The target is a PLD phosphodiesterase domain-containing protein from Bacteria candidate phyla.

Target sequence, possibly a single domain of the protein: MFKRLFLSKSVAPELLQSALHTEGTFYNSFVRDLRHAKREVIIESPFIACKRTESLLPAFRRLARRGVSIRINTRNPRHHERELQIQAWQSVKKLREAGVKVKFYNDMRHRKLAIIDRSILWEGSLNILSQSYSKEVMRRTNSPVLANQMLRFTGISRWL

Starting minibinder: GDRDRDRDRRRREEVADLEEQIRDNIEELALLKELLAEVQAEKKAVKDGGSKKGKKLKKQEKQLEEIIAENIESIPNLIERLAEVKALLQ

Computed backbone of the complex, before any changes:
């Protein structure tokens, strides 16, 4: 409960609850969020690579066994160099075997997003499904309002 | 509410989803076959198949053949499921 004021009102709680993460802290927090997902995980990553995918597969398998919907939007591998194309196809094969739906897009999308249960929004610079050796930032916001705002803004299909 | 209307809506959504999966699978298969053809052409052009380049191309070929086989195997299953769901709507 906030300290009493003459006219009590909510402070913008979404901004107070958001947190920043680096490339070194993101995946532990992200996996924790995945473990608690109840209905739906949506991820957008422009690239998919084998090593990062393999590290996330145990979490995805657990979610799929519990009936949680997992959807990944990514650029069509045809737009990558050959070695990266093959890595992407191999990773997509493993993701689909784990029960993840993967959709390819031919546009120039480059967003890095994850939306969990239409309530937790991850956004930033880090390619969620590939390796990064650079300095990155990701913001975690626990807000159904902001998560749904992002879904509407991007036009990413919602699952109900 | 009308449970029959809700059930039919979910089935129509499943039909649309299955039709999209089939189209995507066919498109992806075409892309995979193009990539395999490129790898096979380069493999034939390599002077020494036992070289590092030749061995890499053989590995890539095998990887793509495996992915293609799984992709082909999934198409009849999707078509069968689509027919089942369509039958439930009639």
């Amino acid at each position: 409960m906030f300290k009493r004021l003459f006219l009590s009102k909510s402070v913008a709680p979404e901004l107070l609850q958001s947190a920043l993460h680096t490339e070194g802290t993101f995946y532990n927090s992200f996996v924790r969020d995945l473990r608690h997902a109840k209905r739906e995980v949506i991820i957008e990553s422009p690239f998919i690579a084998c090593k990062r995918t393999e590290s996330l597969l145990p979490a995805f398998r657990r979610l799929a066994r519990r009936g949680v919907s997992i959807r990944i939007n990514t650029r069509n591998p045809r737009h990558h160099e050959r070695e990266l194309q093959i890595q992407a196809w191999q990773s997509v094969k493993k993701l689909r075997e784990a029960g993840v739906k993967v959709k390819f897009y031919n546009d120039m999308r480059h967003r890095k997003l994850a939306i969990i249960d239409r309530s937790i929004l991850w956004e930033g610079s880090l390619n969620i499904l590939s390796q990064s050796y650079s300095k990155e930032v990701m913001r975690r916001t626990n807000s159904p309002v902001l998560a749904n705002q992002m879904l509407r803004f991007t036009g990413i299909s919602r699952w109900l | 509410g009308d449970r029959d209307r809700d059930r039919d809506r979910r089935r129509r959504e499943e039909v649309a989803d299955l039709e999209e999966q089939i189209r995507d699978n066919i498109e992806e298969l075409a892309l995979l076959k193009e990539l395999l053809a490129e790898v096979q052409a380069e493999k034939k052009a390599v002077k020494d198949g036992g070289s590092k380049k030749g061995k890499k191309l053989k590995k890539q070929e095998k990887q793509l053949e495996e992915i293609i086989a799984e992709n082909i195997e999934s198409i009849p299953n999707l078509i069968e499921r689509l027919a089942e769901v369509k039958a439930l709507l009639q």

None of these binders has been made or assayed; the structures and the effects on binding are all predictions.

The first mutant has tyrosine in place of Leu35, in the binder's first helix, and it comes out far behind the starting design in the prediction. The leucine rests against Gln85, on a target helix, whereas with tyrosine the binder cannot be placed reliably. A rigid ring with a polar tip may fit poorly where the flexible, greasy leucine sits.

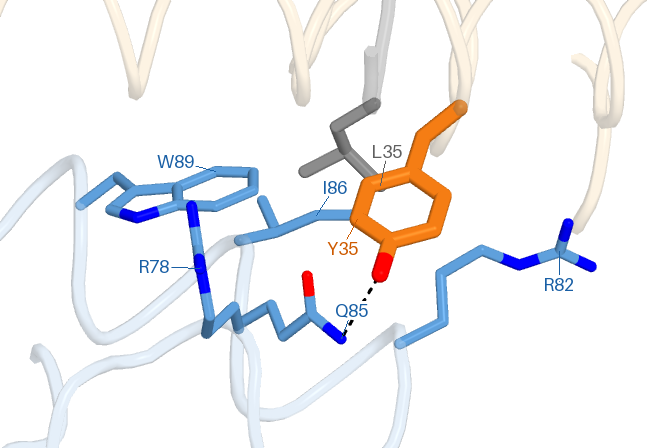
Tyrosine in place of Leu35 beside the target's Arg82, Gln85 and Trp89, with the old side chain gray, the new one orange and target residues blue. Only one of the repeated predictions is pictured each time, with dashes for its possible hydrogen bonds; a bond that most other predictions lack is treated as absent in the text.

With tryptophan in place of Leu35 and phenylalanine in place of Glu38, predicted affinity is much lower, and the binding mode is uncertain. Tryptophan puts a still larger ring where leucine meets the target's Gln85, and phenylalanine cannot reproduce Glu38's salt bridge to target Arg82. Either swap could be responsible.

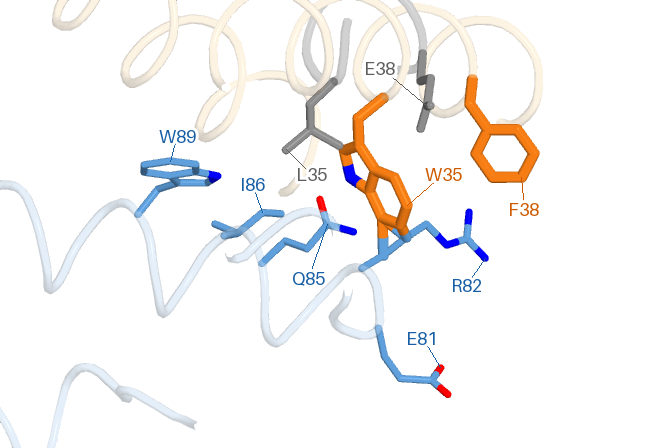
Tryptophan in place of Leu35 and phenylalanine in place of Glu38, with the target's Glu81, Arg82, Gln85, Ile86 and Trp89.

A mutant with serine in place of Leu35, tryptophan in place of Glu42 and histidine in place of Gln60 ranks far worse. In the incumbent, still the starting design, Glu42 pairs with the target's Arg82, while Gln60, on the second helix, lies against target Arg82 and Ile86 and hydrogen-bonds to Glu83. The mutant has no dependable placement. It gives up both an acid and leucine's hydrophobic bulk, but the cost cannot be divided among the swaps.

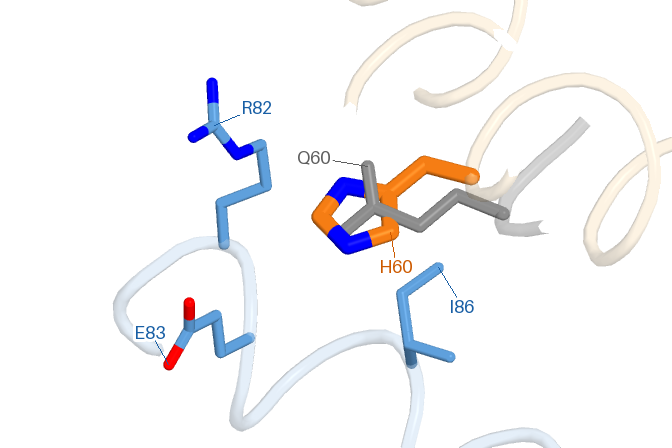
Histidine in place of Gln60, with the target's Arg82, Glu83 and Ile86.

Phenylalanine in place of Leu35, valine in place of Gln63 and serine in place of Leu64 together fall far behind in the prediction. The phenylalanine reaches the target's Arg82 and Ile86 as well as Gln85, and the valine keeps Gln63's contact with Ile86 while adding target Gln90. However, serine only grazes Ile86, which Leu64 covers, and the binder's Glu38 loses its salt bridge to Arg82. Touching more residues apparently does not make up for those losses.

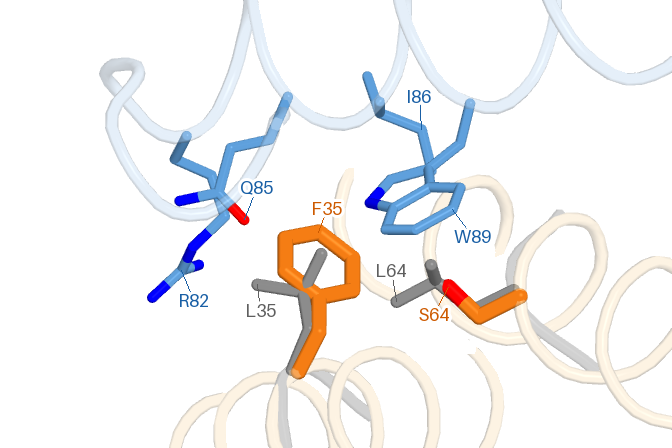
Phenylalanine in place of Leu35 and serine in place of Leu64, with the target's Arg82, Gln85, Ile86 and Trp89.

Serine in place of Leu31 with phenylalanine in place of Leu32 leaves predicted affinity about level, so the incumbent stays. Serine all but loses the leucine's contact with target Arg78, and phenylalanine takes over the contact with target Trp89. Elsewhere, the binder's Glu28 leaves target Phe104, and its Glu70 loses both a salt bridge to target Lys93 and an awkward closeness to target Glu97. Either these changes offset one another or none counts for much.

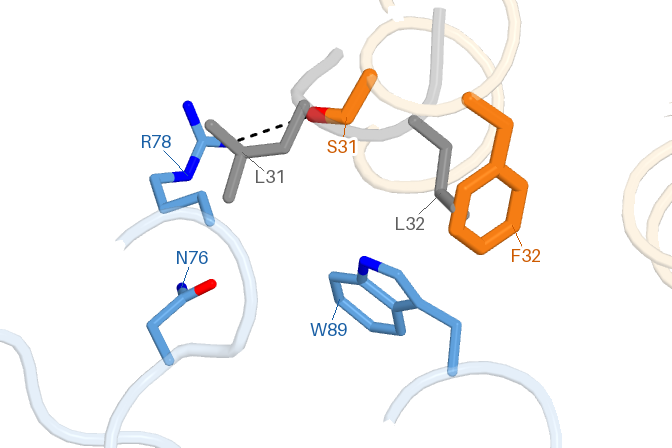
Serine in place of Leu31 and phenylalanine in place of Leu32, with the target's Asn76, Arg78 and Trp89.

A mutant with methionine in place of Leu57, on the second helix, ranks about the same as the incumbent and is not kept. The leucine only brushes the target's Arg82, and methionine makes no lasting contact. The binder's Gln63 also slips off target Ile86 without evident cost, suggesting that both contacts are peripheral.

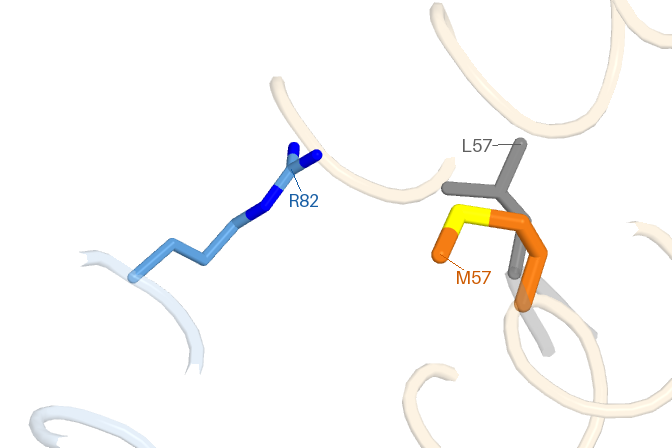
Methionine in place of Leu57, with the target's Arg82.

Predicted affinity drops sharply with lysine in place of Leu32 and arginine in place of Gln60. No trustworthy complex emerges, so the explanation has to come from the old contacts. Lysine brings a charge to a hydrophobic contact with target Trp89, and arginine, although it might pair with target Glu83, would sit near the like-charged Arg82. Both add positive charge opposite an already basic surface.

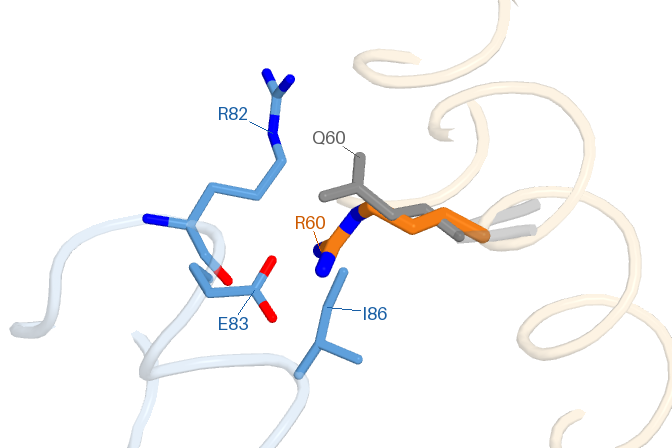
Arginine in place of Gln60, laid onto the earlier design's pose, with the target's Arg82, Glu83 and Ile86.

Proline in place of Asp24 and glutamate in place of Leu64 give a mutant that ranks much worse and has no settled position on the target. Asp24 forms a salt bridge with Lys103, on a target strand; proline removes that charge and is liable to kink the first helix. Glutamate, meanwhile, would set a carboxylate against the nonpolar target Ile86. Either might be enough.

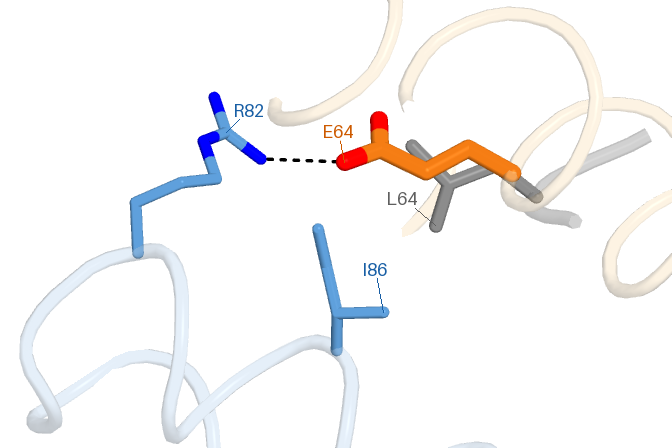
Glutamate in place of Leu64, with the target's Arg82 and Ile86.

With threonine in place of Leu64 and arginine in place of Ile67, the binder comes out well behind in the prediction, with its placement in doubt. Leu64 covers the target's Ile86, and Ile67, a turn further on, meets target Trp89 and Gln90. Making one polar and the other charged probably spoils the second helix's hydrophobic face.

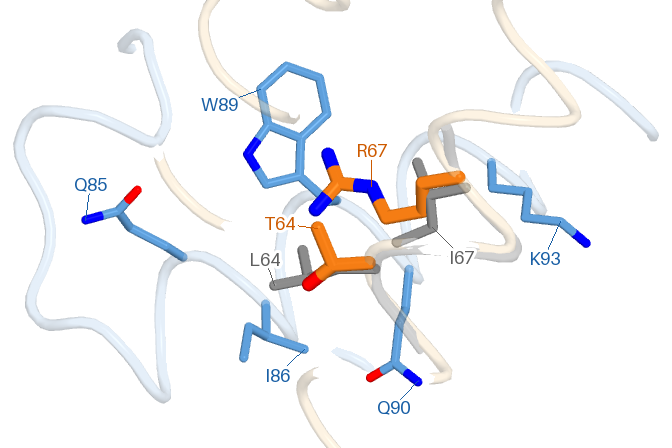
Arginine in place of Ile67 and threonine in place of Leu64, laid onto the earlier design's pose, with the target's Ile86, Trp89, Gln90 and Lys93.

For lysine in place of Asp24 combined with arginine in place of Glu28, predicted affinity is far lower. Asp24 pairs with the target's Lys103, and Glu28 pairs with target Arg96 while lying against Trp89 and Phe104. Reversing both charges would turn attraction into repulsion, which may be why no convincing binding mode is found.

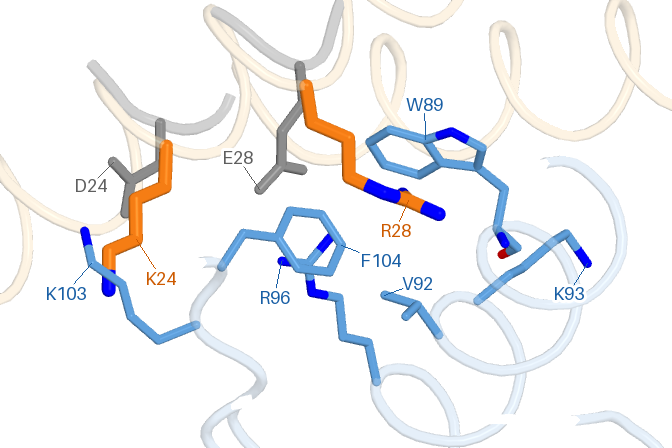
Arginine in place of Glu28 and lysine in place of Asp24, laid onto the earlier design's pose, with the target's Trp89, Arg96, Lys103 and Phe104.

Alanine in place of Glu70 and glutamine in place of Asn71, both on the second helix, come out ahead in the prediction, and this mutant becomes the incumbent. Glu70 forms a salt bridge with target Lys93 but also sits near the like-charged Glu97. Alanine still touches Lys93 and sheds both charge interactions. Glutamine just reaches target Arg96, where asparagine has no steady contact. Relief of repulsion may contribute, as may the greater helix propensity of both new residues, but neither swap is tested alone.

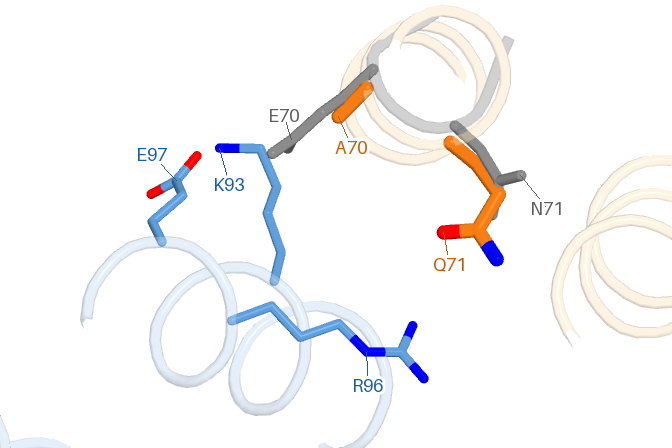
Alanine in place of Glu70 and glutamine in place of Asn71, with the target's Lys93, Arg96 and Glu97.

Against this incumbent, valine in place of Leu35 with lysine in place of Glu42 ranks far worse. The shorter valine hardly reaches target Gln85, and lysine replaces a salt bridge to target Arg82 with a like-charge encounter. The binder's Val39 also comes off Arg82, and its Gln63 off target Ile86, as though this end of the interface is loosening.

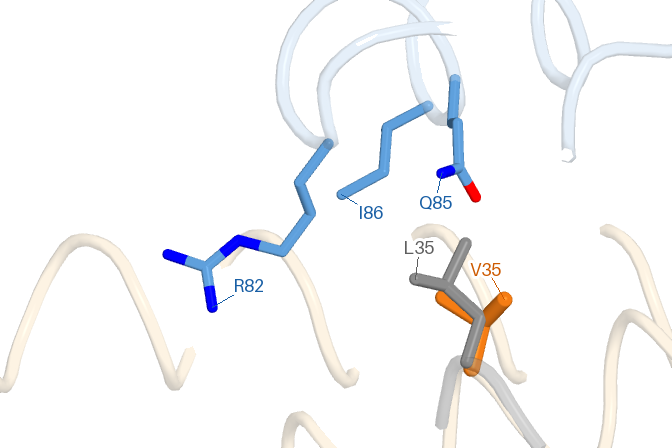
Valine in place of Leu35, with the target's Arg82, Gln85 and Ile86.

With glutamate in place of Leu31, predicted affinity is higher, and the swap joins Ala70 and Gln71 in a new incumbent. Leucine merely leans on the target's Arg78; glutamate forms a salt bridge with it and a hydrogen bond to Asn76, in a target loop. The gain belongs to this swap alone. Since the earlier serine mutant gave up most of the leucine contact without net cost, the site seems to value charge complementarity more than hydrophobic bulk.

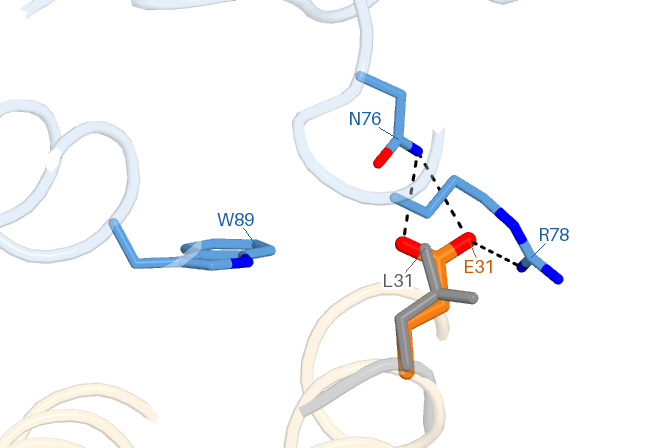
Glutamate in place of Leu31, with the target's Asn76, Arg78 and Trp89.

Glutamate in place of Asp17, methionine in place of Gln63 and valine in place of Leu64 make little difference to the prediction and are not carried forward. The longer acid keeps the salt bridge to target Lys101 and adds one to target Arg71. Methionine touches the target's Ile86 and Gln90, as Gln63 does in the incumbent, and valine stays on Ile86. The extra bridge brings no net gain in this company, and position 64 appears to tolerate a smaller side chain that remains nonpolar.

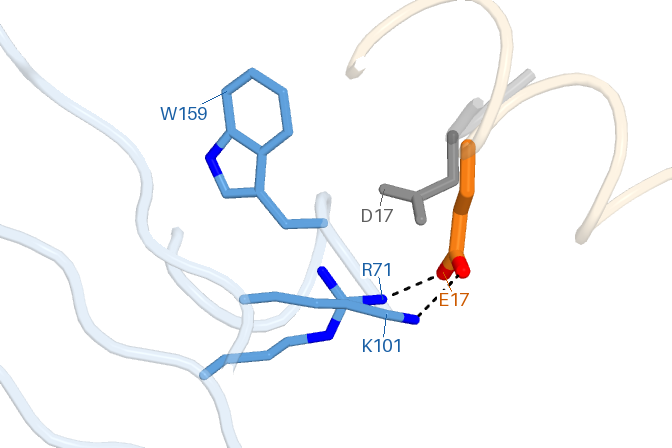
Glutamate in place of Asp17, with the target's Arg71, Lys101 and Trp159.

A mutant with methionine in place of Asn25, serine in place of Glu28 and tyrosine in place of Glu42 falls a long way behind in the prediction. Methionine loses the hydrogen bond that Asn25 makes to target Arg96 in the incumbent. Serine keeps target Trp89 but gives up Phe104 and the Arg96 salt bridge, and tyrosine touches target Arg82 without a charge to pair with it. The binder's Asp24 and Glu31 also lose their bonds to target Lys103 and Asn76, respectively. New contacts from its Gln21, Asp24 and Gln71 seem a poor exchange for those polar interactions.

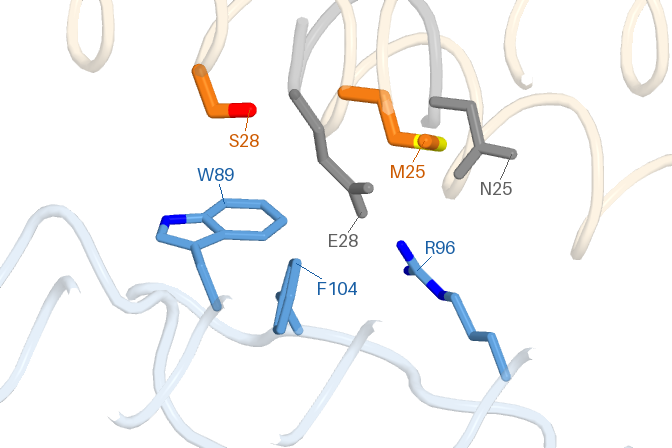
Serine in place of Glu28 and methionine in place of Asn25, with the target's Trp89, Arg96 and Phe104.

Tyrosine in place of Arg11, valine in place of Ala16 and arginine in place of Asn25 rank better together, and all three first-helix swaps pass into the incumbent. Position 11 has no steady target contact before or after, and valine only skims Arg158, in a target loop. Arg25 trades a hydrogen bond to target Arg96 for contact with that residue's side chain, despite their like charges. These contacts do not explain the gain, and no single swap can be credited.

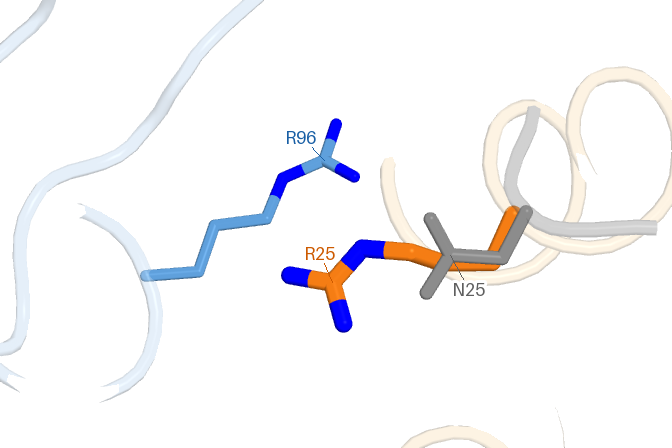
Arginine in place of Asn25, with the target's Arg96.

Tyrosine in place of Glu28 gives a much lower predicted affinity than the incumbent. The ring keeps the contacts with target Trp89 and Phe104, and it lies against Arg96 and hydrogen-bonds to it. The salt bridge is gone, however, and the binder's Glu20 loses close contact with target Lys103. With the arginine and serine mutants also far behind, this isolated swap suggests that position 28 needs its negative charge.

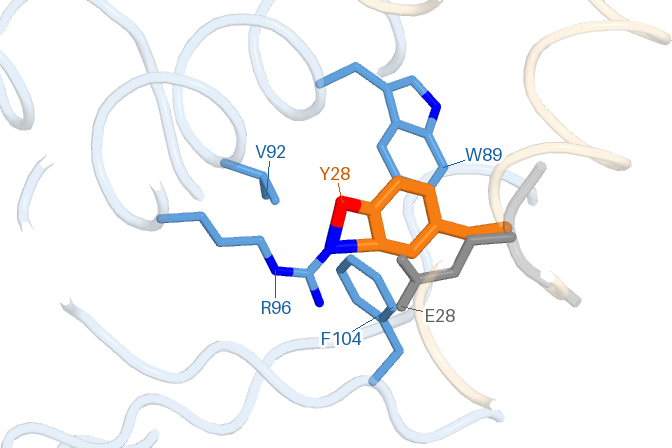
Tyrosine in place of Glu28, with the target's Trp89, Val92, Arg96 and Phe104.

The best design overall carries Tyr11, Val16, Arg25, Glu31, Ala70 and Gln71. It ranks far better than the start, and its interface is predicted with confidence.

Final sequence: GDRDRDRDRRYREEVVDLEEQIRDRIEELAELKELLAEVQAEKKAVKDGGSKKGKKLKKQEKQLEEIIAAQIESIPNLIERLAEVKALLQ

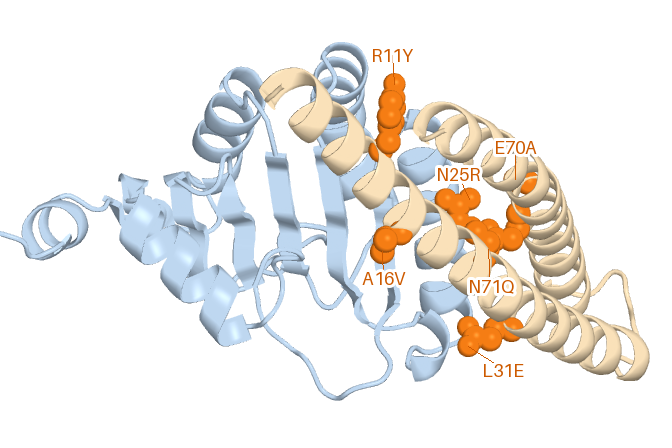
The whole final complex, with the target pale blue, the binder pale orange and the side chains that differ from the start as orange spheres.

The predictions favor a binder whose first helix presents acids to the target's basic residues: Asp17 to Lys101, Glu20 and Asp24 to Lys103, Glu28 to Arg96, Glu31 to Arg78, and Glu38 and Glu42 to Arg82. Single swaps support Glu28 and Glu31 directly; the case for the others rests on contacts or combined swaps.

They also favor nonpolar side chains against the target's central helix: leucine or phenylalanine at binder position 32 on Trp89, leucine at 35 by Arg82 and Gln85, leucine or valine at 64 on Ile86, and isoleucine at 67 on Trp89 and Gln90. Glutamine suits position 60, and alanine is accommodated at 70, beside target Lys93.

The swaps to avoid, by these predictions, are those that remove or reverse the acids facing target Arg82, Arg96 and Lys103, put proline in the first helix, or bring polar or charged groups to binder positions 32, 64 and 67. Leu35 is best left alone, since every mutant that replaces it, with something larger or smaller, ranks far worse.